The starting design is a 73-residue minibinder that lays two helices against fluorescence recovery protein from an unclassified Synechococcus. All structures and binding outcomes here come from a prediction model, and none is measured in an experiment.

Target sequence: MTQVDWPSTETEIARKAFHKGNERAVTVLIGVIQTKSQSLNSLESVCSLHDYLSTERYEIEGRMEFNYDTILFSLAEMMKRNLIEATDLQGLDPKKVSKIKAMSLF

Starting binder: PPSKKEQLLRQIEKPQRAWKIIKEFDEDDDDDEDGGSAAGRSRRRVRRLRRFYRRRYRRIMRRLLRRLRRVAQ

This is the structural model for those sequences.
Amino acid sequence: MTQVDWPSTETEIARKAFHKGNERAVTVLIGVIQTKSQSLNSLESVCSLHDYLSTERYEIEGRMEFNYDTILFSLAEMMKRNLIEATDLQGLDPKKVSKIKAMSLF
Amino acid sequence: PPSKKEQLLRQIEKPQRAWKIIKEFDEDDDDDEDGGSAAGRSRRRVRRLRRFYRRRYRRIMRRLLRRLRRVAQ
């Protein structure tokens, strides 16, 4: 999908949900870091935490920019992770909502 | 209570319906890509995401259909 498929009202709904999902993803990340830090007991566990953080940073940096071509995939991943809910998508074209919900099942 | 076969058929129906929705989206948006441009990088990213979902679907269905075949024998 491209920008032409996104009326301004739908864009604002998607942008708000995207922002909410990203904020909640950071909250989840902080919690996981705190938990993993309490379990550190070896060089192996330190390296494991480093790998986890490197992966999560890459994922977050890839999602920080709103992109019309990938927004449906981004919202689907957020819904799969319970970072946003179906009510956050209220007002989007039902076809877009159906695609988001379908992708969130995988 | 539903039989094991009926339970598996219900488990297969949901991902099939979801994939039909995803597949229609995927087919509508295919374009040739010239690499390097911002538009080209975006289309390449979308193609990678579509392939990812297709692989997940195929794996889920392969497992469910194998189980269904065993129960049907």

The binder's first helix rests on the end of the target chain, from Ser98 to Phe106. Its second helix runs past the target's Asp69, Phe73 and Glu77 and also reaches Phe106. Each variant is compared with the reference, the best design so far.

What happens on changing the binder's arginine 45 to leucine and tyrosine 57 to asparagine? Predicted affinity is far lower. In the reference, these second-helix residues touch the target's Thr70 and Phe106, respectively. The variant has no reliable bound structure, and the two effects cannot be separated.

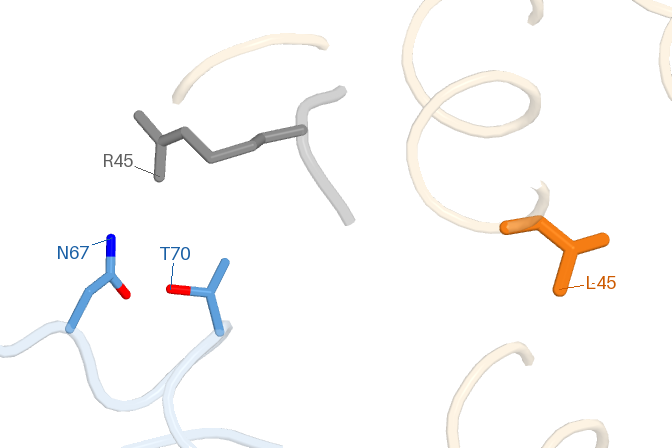
Arginine 45 to leucine, overlaid on the earlier pose, with the old side chain gray, the new one orange, and target residues Asn67 and Thr70 blue. In every panel, a dashed line is a polar contact in that particular model; a bond that most other predictions lack is treated as absent in the text.

How about isoleucine 21 to methionine with valine 46 to leucine? The pair is computed to be strongly unfavorable. Binder Ile21 normally meets the target's Ser98, Lys99 and Ala102, while Val46 meets its Asp69 and Phe73. Longer side chains may fit poorly, though the variant's placement is too uncertain to tell.

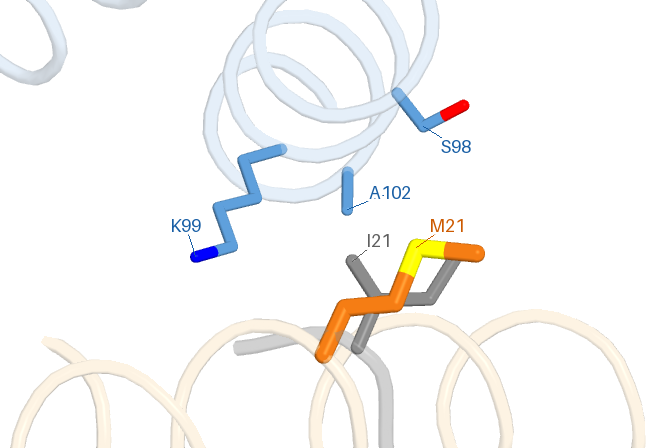
Isoleucine 21 to methionine beside target Ser98, Lys99 and Ala102.

What does leucine 49 to lysine do? Predicted affinity is higher, and this variant becomes the reference. On the second helix, leucine lay against the target's Thr70 and Phe73. Lysine keeps the Phe73 contact and adds a salt bridge to target Glu77. It plausibly suits this spot because its hydrocarbon stem can cover a ring while its charged tip reaches an acid.

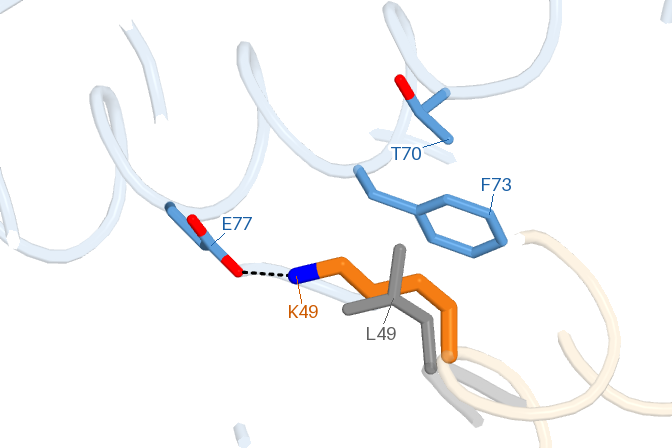
Leucine 49 to lysine with target Thr70, Phe73 and Glu77.

How do lysine 14 to arginine, tyrosine 53 to phenylalanine and arginine 56 to lysine fare together? They are computed to be unfavorable. Each keeps its target partners: Leu105 for position 14; Phe73, Met103 and Phe106 for position 53; and Phe106, including a backbone hydrogen bond, for position 56. The contacts leave the loss unexplained.

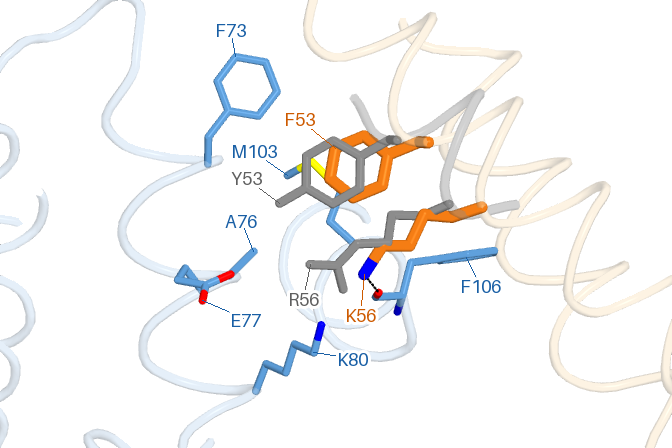
Tyrosine 53 to phenylalanine and arginine 56 to lysine near target Phe73, Lys80, Met103 and Phe106.

Does aspartate 28 to glutamate make a difference? Predicted affinity is essentially unchanged, and the reference stays. This binder loop position keeps its charge and has no lasting contact with the target in either form.

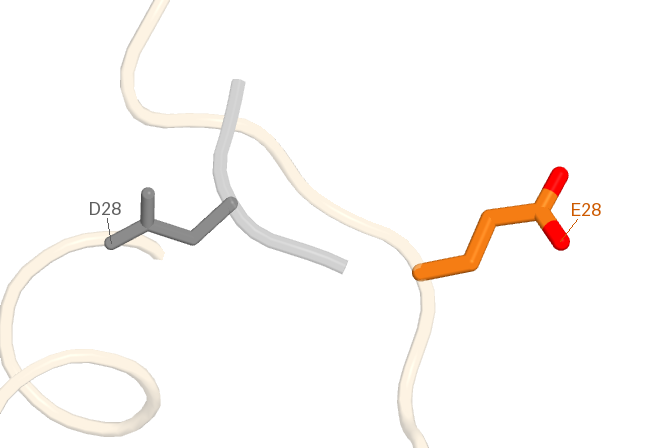
Aspartate 28 to glutamate, with the old binder overlaid on the new pose and no target residue nearby.

What follows from tyrosine 57 to leucine alone? The mutation is computed to be highly unfavorable. The tyrosine rests against target Phe106, and with leucine the binder can no longer be placed reliably. Being hydrophobic is apparently not enough here.

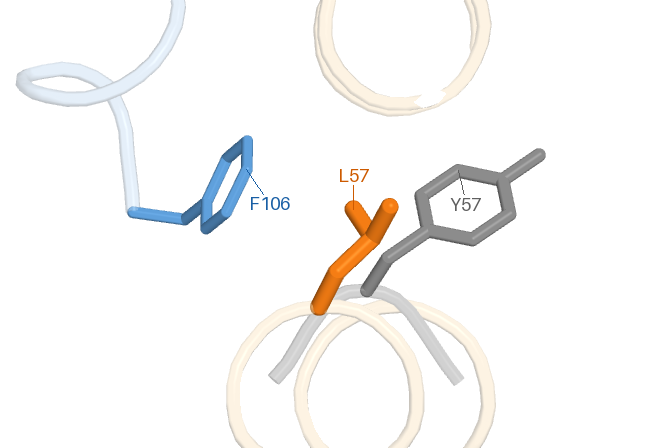
Tyrosine 57 to leucine next to target Phe106.

And lysine 14 to arginine, alanine 18 to leucine and arginine 56 to asparagine? Predicted affinity is much lower, with no dependable binding arrangement. Binder Ala18 sits against the target's Ala102 and Phe106, where leucine may be too bulky. Asparagine may also be too short to keep Arg56's hydrogen bond to the target backbone, but neither explanation is tested alone.

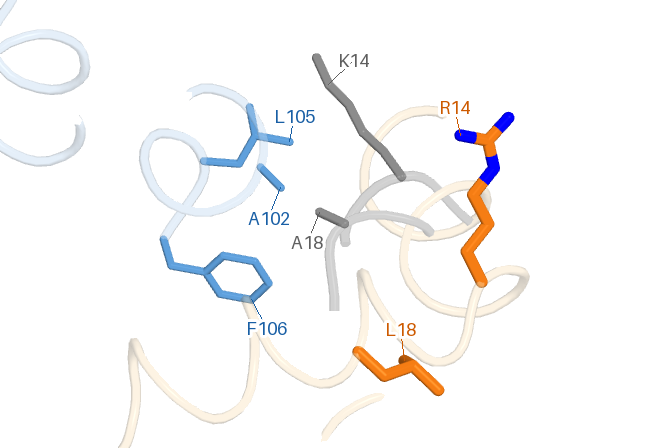
Alanine 18 to leucine and lysine 14 to arginine, overlaid on the earlier pose near target Ala102, Leu105 and Phe106.

What comes of arginine 45 to asparagine plus tyrosine 53 to alanine? This variant is computed to be very unfavorable, and its position on the target is unresolved. In the current reference, binder Arg45 forms a salt bridge with target Asp69, and Tyr53 covers the target's Phe73, Met103 and Phe106. Losing the charge, the ring or both could be responsible.

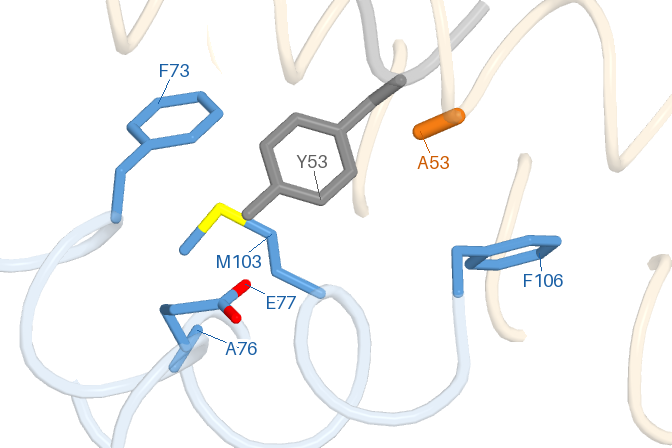
Tyrosine 53 to alanine among target Phe73, Met103 and Phe106.

Where does lysine 14 to tyrosine lead? Predicted affinity is lower. This first-helix position touches target Leu105 before and after, and binder Ile21 gains a contact with target Lys99, so the contacts offer no clear reason.

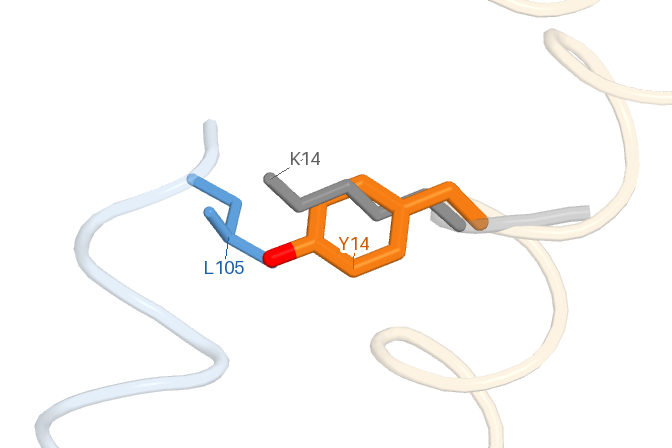
Lysine 14 to tyrosine beside target Leu105.

How does the design respond to tyrosine 57 to histidine? Its predicted affinity is far lower, and no trustworthy complex emerges. Histidine is aromatic, but smaller and more polar. Taken with the leucine result, this suggests that target Phe106 is better matched by tyrosine's particular size and shape.

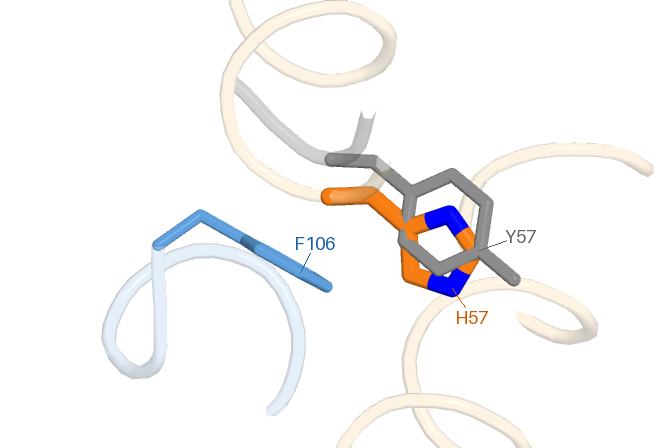
Tyrosine 57 to histidine next to target Phe106.

What about valine 46 to arginine, lysine 49 to leucine and methionine 61 to phenylalanine? The combination is computed to be strongly unfavorable, leaving the bound geometry uncertain. It removes the lysine that pairs with target Glu77 and puts a long, charged residue where valine met target Asp69 and Phe73. Either could hurt, and a role for binder position 61, previously without a stable contact, cannot be excluded.

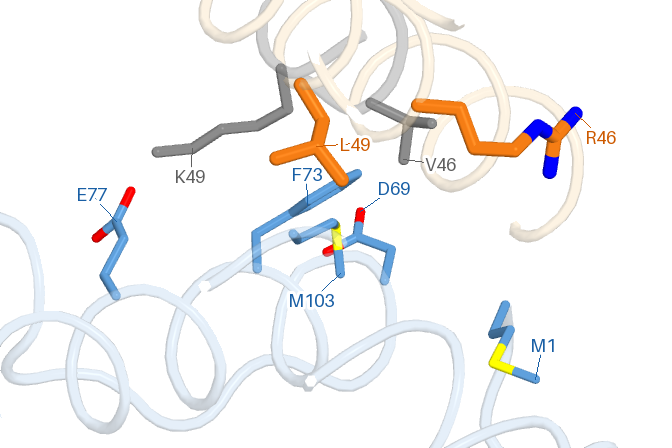
Valine 46 to arginine and lysine 49 to leucine, overlaid on the earlier pose near target Asp69, Phe73 and Glu77.

What is the effect of lysine 14 to isoleucine with isoleucine 60 to threonine? Predicted affinity is higher, and both mutations are carried forward. The new residues only graze target Leu105 and Phe106, respectively, where the old ones made fuller contact, while binder Ile21 picks up target Lys99. These shifts do not readily explain the gain.

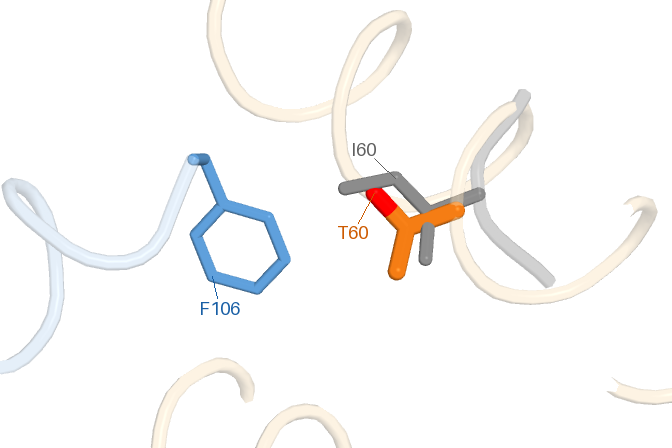
Isoleucine 60 to threonine beside target Phe106.

How do proline 15 to alanine, glycine 35 to proline and arginine 50 to glutamine turn out? Together they are computed to be favorable, giving a new reference. Of the three, only position 15 steadily touches the target, at Phe106 in both forms. That target residue also gains binder Thr60 as a partner and loses Tyr53. Alanine may steady the first helix, or proline may stiffen the loop, but no single mutation can take the credit.

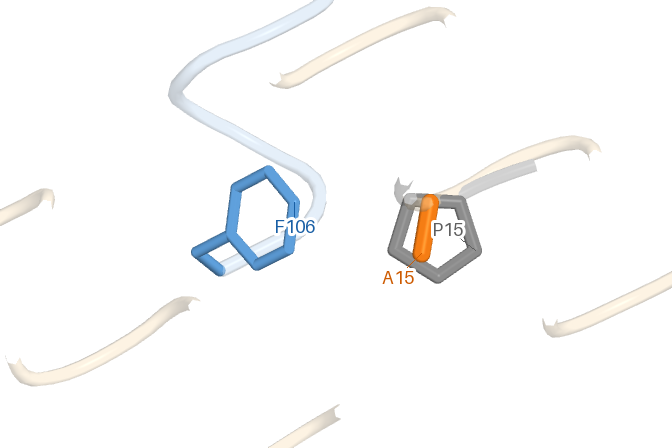
Proline 15 to alanine against target Phe106.

What if the mutations are arginine 45 to histidine and tyrosine 57 to tryptophan? Predicted affinity comes out lower. Histidine trades the salt bridge with target Asp69 for contact with Thr70 and Phe73, and binder Val46 also loses touch with Asp69. Tryptophan still meets target Phe106. The lost charge pair is a plausible cause, though the larger ring may contribute.

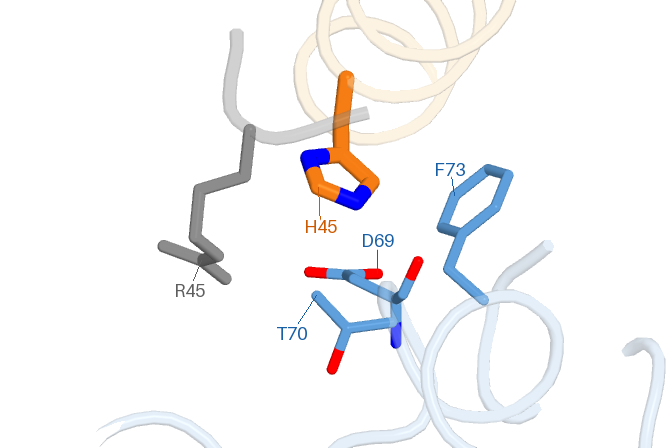
Arginine 45 to histidine with target Asp69, Thr70 and Phe73.

What results from phenylalanine 25 to glycine and serine 42 to alanine? The pair is computed to be favorable and joins the reference. The binder's loop gives up phenylalanine's contacts with target Met1, Leu72 and Lys99, while Ala42 stays against target Asp69 without serine's hydrogen bond. Lost contacts do not explain an improvement; perhaps glycine relaxes the loop or alanine supports the second helix.

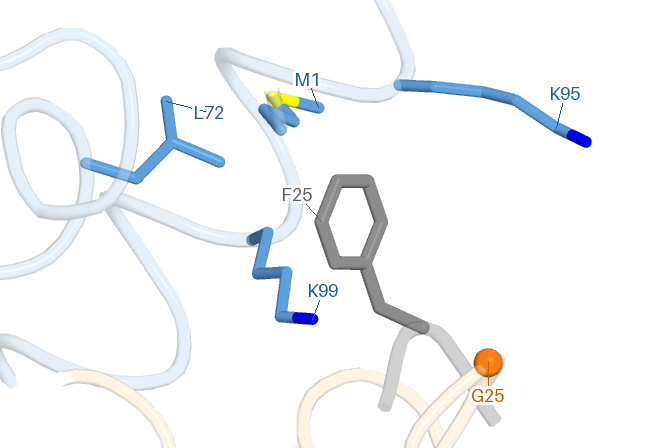
Phenylalanine 25 to glycine near target Met1, Leu72, Lys95 and Lys99.

How does a variant with tryptophan 19 to leucine, tyrosine 53 to phenylalanine and arginine 56 to tryptophan compare? Predicted affinity is much lower, with no convincing bound structure. In the reference, binder Trp19 only brushes target Phe106, and Tyr53 lies on target Phe73 and Met103. Binder Arg56 forms a salt bridge to target Glu77 and a hydrogen bond to the Phe106 backbone, so its loss is a reasonable but unproven suspect.

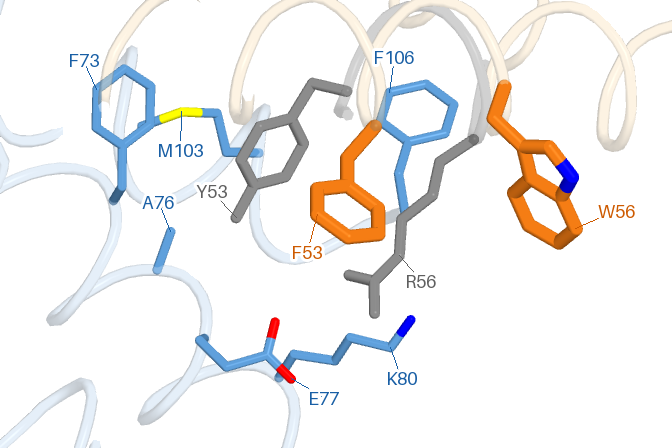
Tyrosine 53 to phenylalanine and arginine 56 to tryptophan, overlaid on the earlier pose near target Phe73, Glu77, Met103 and Phe106.

The best design overall carries Ile14, Ala15, Gly25, Pro35, Ala42, Lys49, Gln50 and Thr60, and its predicted affinity is far higher than that of the starting binder.

Final sequence: PPSKKEQLLRQIEIAQRAWKIIKEGDEDDDDDEDPGSAAGRARRRVRRKQRFYRRRYRRTMRRLLRRLRRVAQ

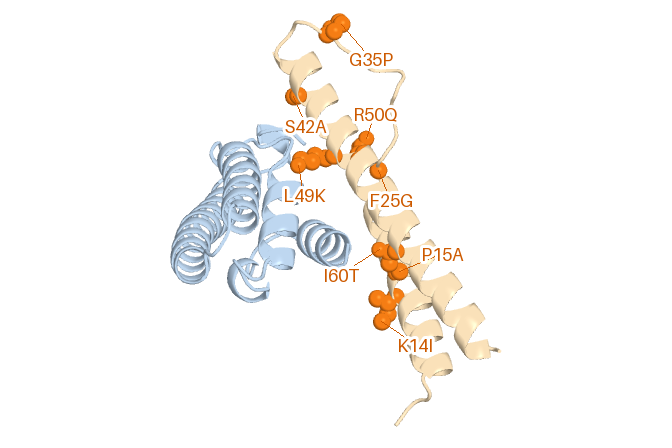
The final complex, with the target pale blue, the binder pale orange and the side chains that differ from the start as orange spheres.

The predictions favor a binder that surrounds the target's Phe106 and covers its Phe73, Ala102 and Met103. On the binder's first helix, that means small Ala15 and Ala18 alongside branched, hydrophobic Ile21 and Ile22. On the second, it means compact Val46 and Thr60, aromatic Tyr53 and Tyr57, and lysine over leucine at position 49. That lysine still touches target Phe73 in the final model, although its salt bridge is gone. Complementary charges complete the modelled interface: binder Asp26 with target Lys99, binder Arg45 with target Asp69, and binder Arg56 with target Glu77.

The changes the predictions most clearly disfavor are leucine or histidine at binder position 57 and, less severely, tyrosine at 14. Enlarging the binder's Ala18 or Val46 and replacing its Arg45, Tyr53 or Arg56 also look risky, though that evidence comes only from combined mutations.